Side-chain swaps in a nanobody against a RelE/ParE family toxin

The target is a bacterial type II toxin-antitoxin system RelE/ParE family toxin: MHKYTVRIADSVVKKLSKLPTDVENKIVISIESLIHNPRPHGCKKLKARDGYRVRVGDYRIIYQIIDNILTVLVLDIGHRKDIYQ

The starting nanobody, numbered sequentially along its chain, is: QVQLVESGGGLVQAGGSLRLSCAASGNISGLIRIGWYRQTPGSQRELVATIAALDGNFAGNTNYVDSVKGRFTISGDNAKNTVYLQMSSLKPEDTAVYYCNLRQLLTGPFERYNYWGQGTQVTVSS

The predicted pose of the binder on its target:
Amino acid sequence: MHKYTVRIADSVVKKLSKLPTDVENKIVISIESLIHNPRPHGCKKLKARDGYRVRVGDYRIIYQIIDNILTVLVLDIGHRKDIYQ
Amino acid sequence: QVQLVESGGGLVQAGGSLRLSCAASGNISGLIRIGWYRQTPGSQRELVATIAALDGNFAGNTNYVDSVKGRFTISGDNAKNTVYLQMSSLKPEDTAVYYCNLRQLLTGPFERYNYWGQGTQVTVSS
């Protein structure tokens, strides 16, 4: 198995800093797991753009995989809204 | 590498107050979450309160265990990279060793670090 380098966008870091401790921990652990498996069970390919998402509780992590340089780019995190879908 | 220096513990009567301090030195870049856990003999360390900082700037994002809400306040001093836990209306149940904890997240590339202080005893007598 290949080991990926994970890089996190500055905007994501700012969002993480505003989360409750337990939520931040769960998201960070999920990001860490991408080092060893960038396509975990339950990840979904995005329809309208390059990239993938995984869910962590009420949040989702948006990321891209660049296999030829073994790199994952974490581009966004967002809360699932309870507004009409 | 980060070093944590704790101070402010001791013995106090129920209803009294104490202020704990935790000063961080070394490389504290990135996203940090710093705060306090407490432990009684035979139990696991329990979260008390934390505050987040990004590149030394405390944003006021705080978390508390329910049993201390309204009685304890965590705050940060950006210039000193120091957090304080103001403990008020202390109860015998607050008696424990209080440990400063700093978690650091670096983001390009992703790395995680976890640092603990040596602990300070807080004893609340009835």

Every structure and binding effect described here is predicted by computation, not measured.

Problem. Would swapping F to V at position 110, in the binder's CDR3, tighten or loosen the predicted grip on the target?

Solution. Tighten it. F110 makes a backbone hydrogen bond with target V6 and lies against target V6, I8, V28, I31, E32 and I35. Valine keeps the bond and touches V6, I8 and E32, while binder P109 gains contact with target T5. A compact, beta-branched residue may suit this strand pairing better than a ring. This mutant becomes the template, the design on which further swaps are made.

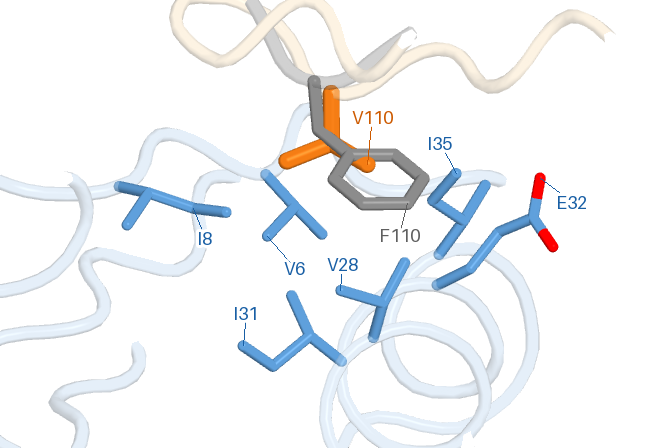
F to V at position 110 near target V6, I8 and E32, with the old side chain gray, the new one orange and target residues blue. Only one of the repeated predictions is pictured each time, with dashes for its possible hydrogen bonds; a bond that most other predictions lack is treated as absent in the text.

Problem. For predicted binding, is R to K at CDR3 position 112 an upgrade or a downgrade?

Solution. A downgrade. Both residues touch target V28 and E32 and form a salt bridge with E32, so the contacts do not explain the loss. Arginine's broader charged group may hold the carboxylate better. R112 stays.

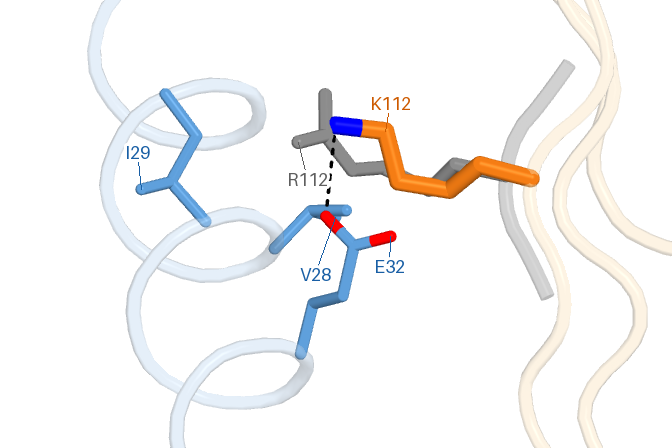
R to K at position 112 beside target V28, I29 and E32.

Problem. A colleague expects G to D at position 108 with V to F at position 110 to weaken binding. Does the prediction agree?

Solution. No, predicted binding is comparable. G108 only grazes target R7, whereas aspartate forms a salt bridge with it. F110 regains target V28, I31 and I35. Since valine was preferred there, the new bridge may be offsetting the ring's return. The template is unchanged.

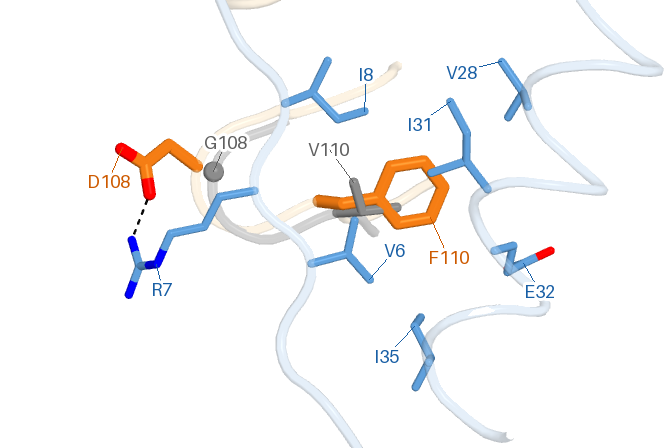
G to D at position 108 and V to F at position 110 near target V6, R7 and I8.

Problem. Is the binder predicted to be worse after R to S at position 33, V to R at position 110 and R to K at position 112?

Solution. Yes, far worse, with no reliable placement on the target. Serine is too short to replace CDR1 R33's salt bridge with target E24, and R110 brings charge to a largely nonpolar patch. K112 is unfavorable even alone. All may contribute, and none is kept.

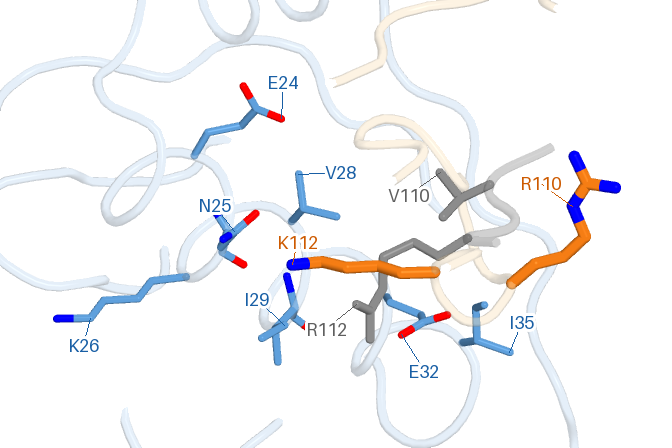
V to R at position 110 and R to K at position 112, overlaid on the earlier pose near target V28, E32 and I35.

Problem. Would L to Y at position 105, T to Y at position 107 and P to W at position 109 tighten or loosen the modelled grip?

Solution. Loosen it greatly, leaving the pose uncertain. In the template, which stands, L105 touches target V28 and P109 touches target T5, while T107 bonds to the backbone of target I8 and rests against I8 and V13. Large rings probably crowd this stretch of CDR3.

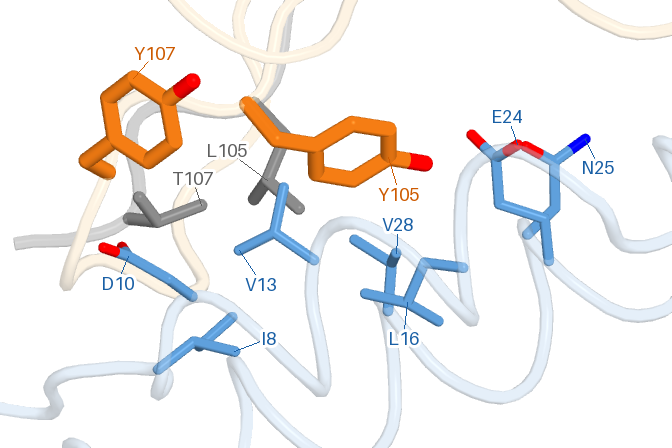
L to Y at position 105 and T to Y at position 107, overlaid on the earlier pose near target I8, V13 and V28.

Problem. Is combining T to D at position 107, V to L at position 110 and R to Y at position 112 a predicted upgrade or downgrade?

Solution. A large downgrade, with no dependable pose, so the mutant is dropped. Aspartate puts charge where threonine meets nonpolar target I8 and V13, leucine changes the shape beside target V6, and tyrosine cannot form a salt bridge with target E32. Their effects cannot be separated.

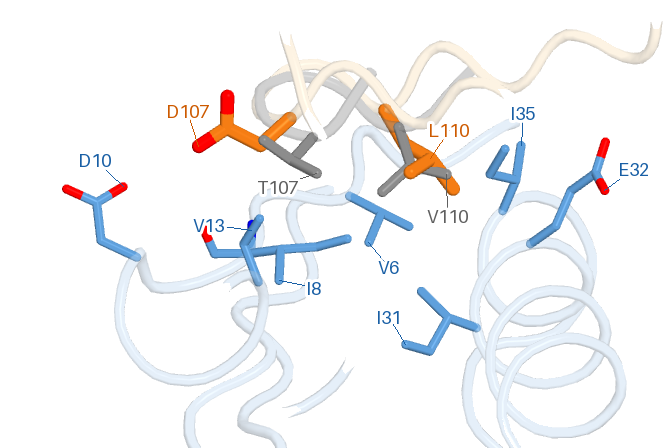
T to D at position 107 and V to L at position 110 near target V6, I8 and V13.

Problem. My colleague thinks A to K at position 52 with G to N at position 108 binds more poorly than the template. Is that the prediction?

Solution. No, it is predicted to bind more strongly. In CDR2, A52 only brushes target S17, but lysine reaches a salt bridge with target E24 and takes over binder R33's hydrogen bond to the target L19 backbone. R33 now bonds to target N25. N108 hydrogen-bonds to target R7, which glycine hardly reaches. Either swap could supply the gain, and both enter the template.

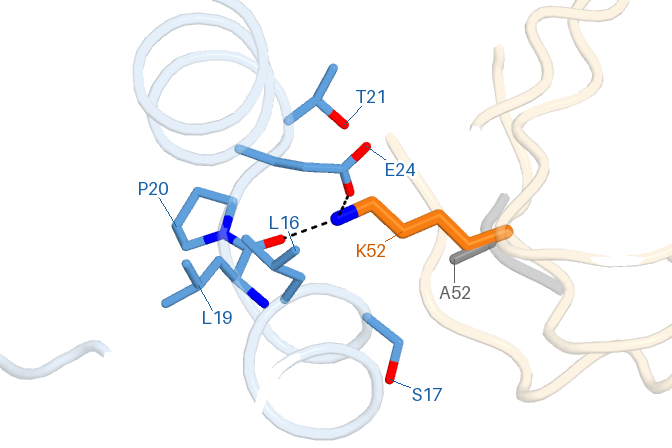
A to K at position 52 near target S17, L19 and E24.

Problem. Is modelled binding worse after L to Q at position 31 and L to M at position 54?

Solution. Yes, much worse, and the binder has no trustworthy position. CDR1 L31 lies against target L16 and S17, while CDR2 L54 just grazes target V13. Polar glutamine at the closer contact is the likelier culprit, though this is not tested alone. Both leucines stay.

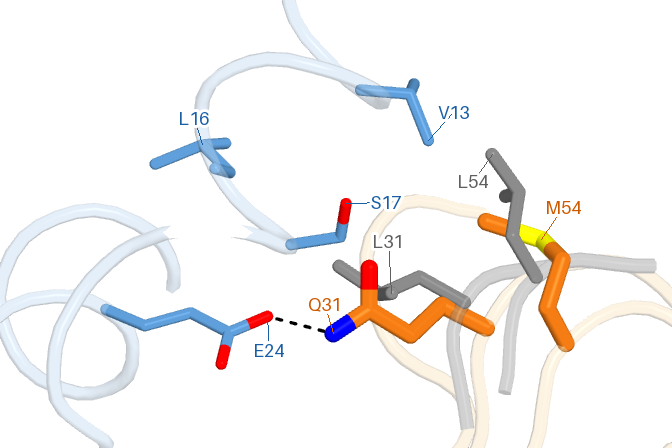
L to Q at position 31 and L to M at position 54 beside target V13, L16 and S17.

Problem. Would R to Y at position 33, K to M at position 52 and R to W at position 112 tighten or loosen the predicted hold?

Solution. Loosen it sharply, and no convincing complex emerges. R33 bonds to target N25, K52 pairs with target E24, and R112 pairs with target E32. Removing these positive charges probably leaves the acidic helix face poorly matched. The template stands.

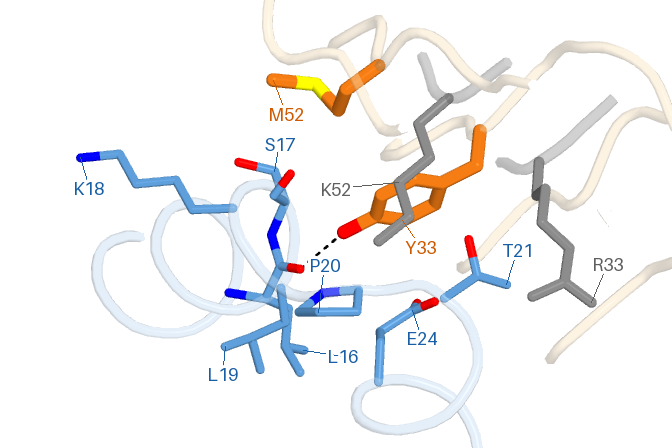
R to Y at position 33 and K to M at position 52 near target L19, T21 and E24.

Problem. Is R to N at position 103 with E to G at position 111 an upgrade or a downgrade in predicted binding?

Solution. Neither; a sideways move. These CDR3 positions make no lasting target contact before or after. Nearby changes seem to balance, as when binder L106 replaces L105 against target V28. The swaps are not adopted.

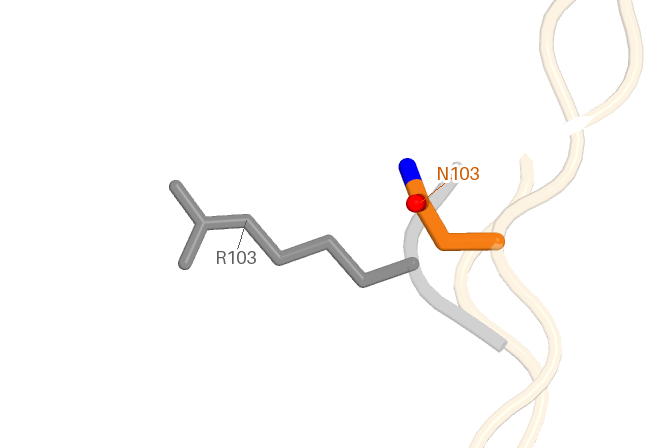
R to N at position 103, with no target residue close enough to draw.

Problem. A colleague expects weaker binding from Q to K at position 104, E to G at position 111 and Y to I at position 113. Does the model concur?

Solution. No, predicted binding is stronger. Positions 104 and 113 stay clear of the target, and G111 only skims target E32, so direct contacts explain little. Elsewhere, binder L31 gains target V13, L54 gains target K14, and K52 bonds to the target L16 backbone. A reshaped CDR3 or a more positive charge may help, but no single swap can be credited. All join the template.

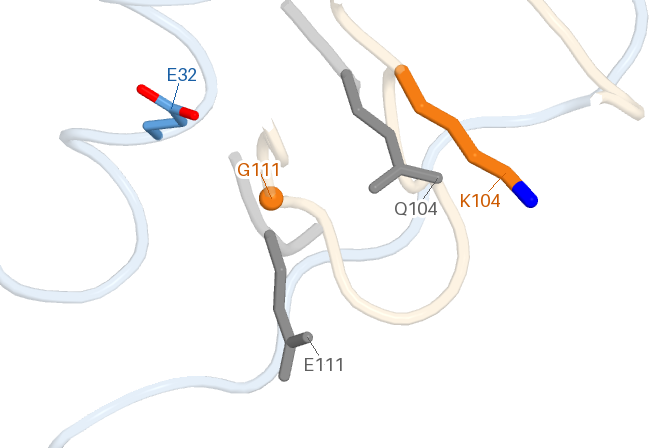
Q to K at position 104 and E to G at position 111, with target E32.

Problem. Is the binder expected to be worse after N to Y at position 108 and V to I at position 110?

Solution. Yes, it is predicted to bind worse. Tyrosine still touches target R7 but loses the hydrogen bond. Isoleucine matches valine's contacts, which in this template include target I31 and I35. The lost bond is a plausible cause, though the extra bulk at 110 may matter. Neither swap is kept.

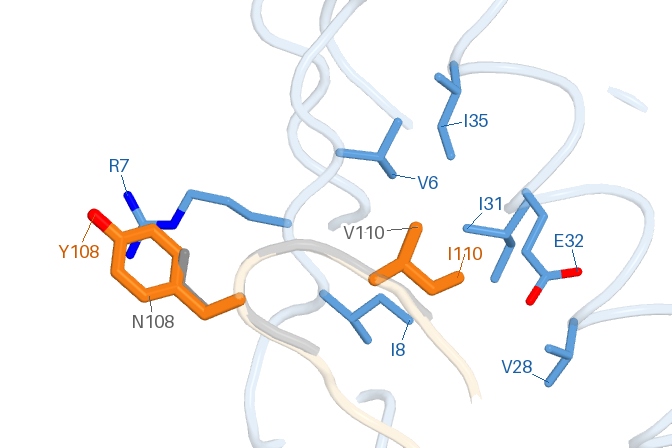
N to Y at position 108 and V to I at position 110 near target V6, R7 and I8.

Problem. Would K to L at position 52 and R to H at position 103 tighten or loosen the computed grip?

Solution. Loosen it considerably. In this template, K52 and R103 both form salt bridges with target E24. Leucine touches target S17, T21 and E24 but gives up its bridge and the bonds to the target L16 and L19 backbone. Histidine makes no stable contact. Nonpolar contact seems a poor substitute here, and the template stands.

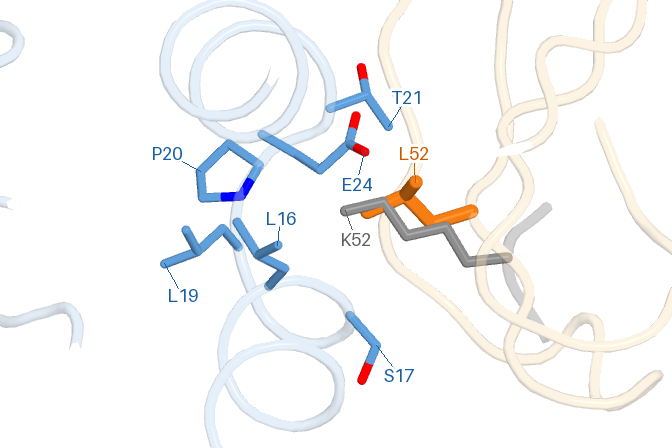
K to L at position 52 among target L16, L19 and E24.

Problem. Is combining R to Y at position 33, L to A at position 105 and R to L at position 112 a modelled upgrade or downgrade?

Solution. A steep downgrade, with the pose left in doubt. The swaps remove the charges that pair R33 with target E24 and R112 with target E32, and shorten the side chain covering target V28. Any of these could matter, and none is retained.

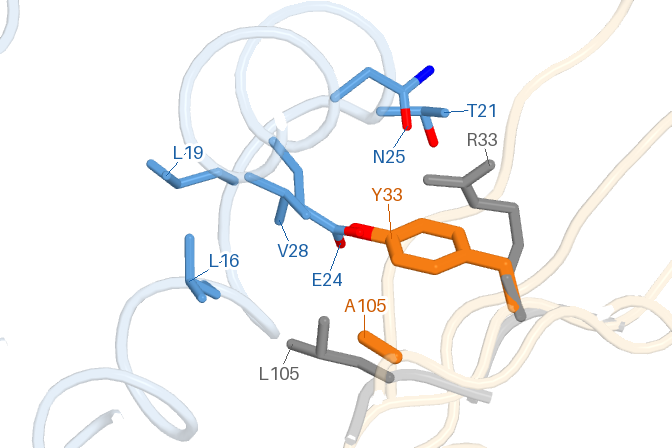
R to Y at position 33 and L to A at position 105, overlaid on the earlier pose near target E24, N25 and V28.

Problem. My colleague thinks R to K at position 33, L to W at position 105 and R to L at position 112 together weaken binding. Is that predicted?

Solution. Yes, and by a wide margin, with no credible docking. Lysine keeps the charge but may not span target E24 and N25 as arginine does. Tryptophan may crowd target V28, and leucine cannot pair with target E32. The template is kept.

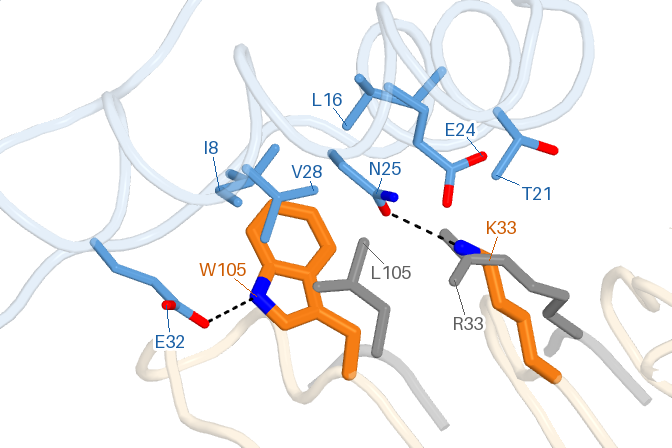
R to K at position 33 and L to W at position 105 near target E24, N25 and V28.

Problem. Is predicted binding worse after K to S at position 52, R to K at position 103 and L to I at position 105?

Solution. Yes, far worse. Serine loses all of K52's steady contacts, and K103 bonds to target N25 instead of bridging to target E24. I105 keeps target V28 and also touches E24. The lost salt bridges and backbone bonds probably dominate, and the mutant is set aside.

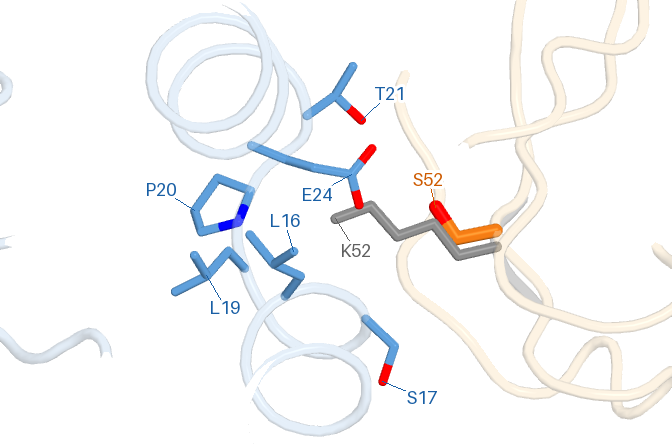
K to S at position 52 near target L16, L19 and E24.

Problem. Would P to G at position 109 tighten or loosen the predicted grip?

Solution. Loosen it greatly. Proline only brushes target T5 and V6, and glycine only brushes target Y4, V6 and I35. However, binder N108 no longer lies against target R7, nor R33 against target T21. Proline's rigidity probably holds CDR3 in shape for strand pairing, so it stays.

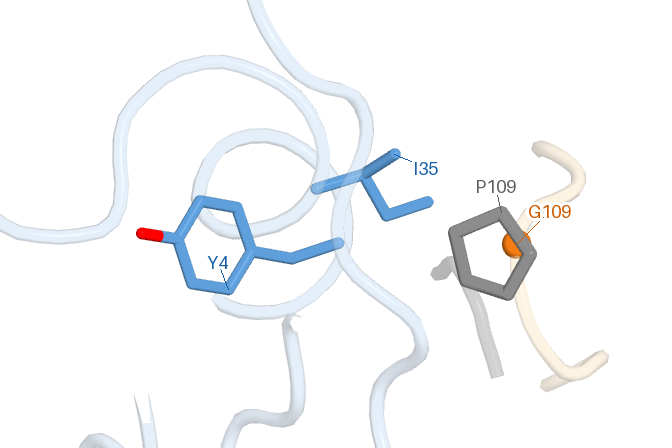
P to G at position 109 near target Y4 and I35, with the old binder overlaid on the new pose.

The best design carries K52, K104, N108, V110, G111 and I113. It is predicted to bind far better than the start, with a confidently modelled interface: QVQLVESGGGLVQAGGSLRLSCAASGNISGLIRIGWYRQTPGSQRELVATIKALDGNFAGNTNYVDSVKGRFTISGDNAKNTVYLQMSSLKPEDTAVYYCNLRKLLTNPVGRINYWGQGTQVTVSS

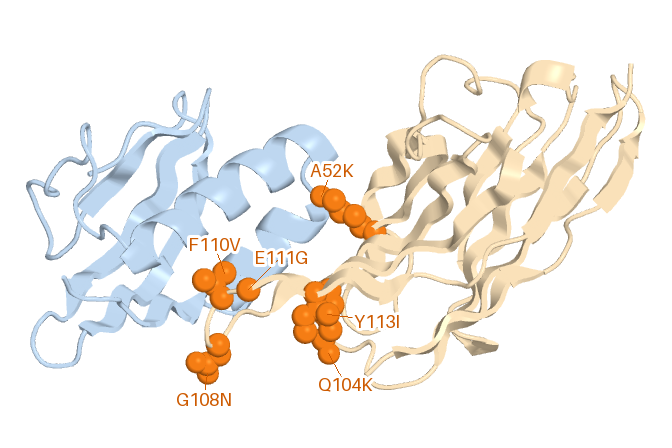
The final complex, with the target pale blue, the binder pale orange and side chains that differ from the start as orange spheres.

The predictions favor a CDR3 that pairs with the target's strand, with binder T107 bonding to I8 and V110 to V6. Valine is preferred to phenylalanine at 110, rigid proline to glycine at 109, and a hydrogen-bonding partner for target R7 appears useful at 108.

On the target's helices, the predictions favor long, positive side chains: binder R33, K52 and R103 around target E24, and R112 at target E32, where lysine does less well. Binder leucines at 31, 54 and 105 cover the target's V13 to S17 stretch and V28. The changes to avoid are stripping those charges and loosening CDR3, and probably also putting large rings or polar groups at the nonpolar contacts, though that evidence comes from combined swaps.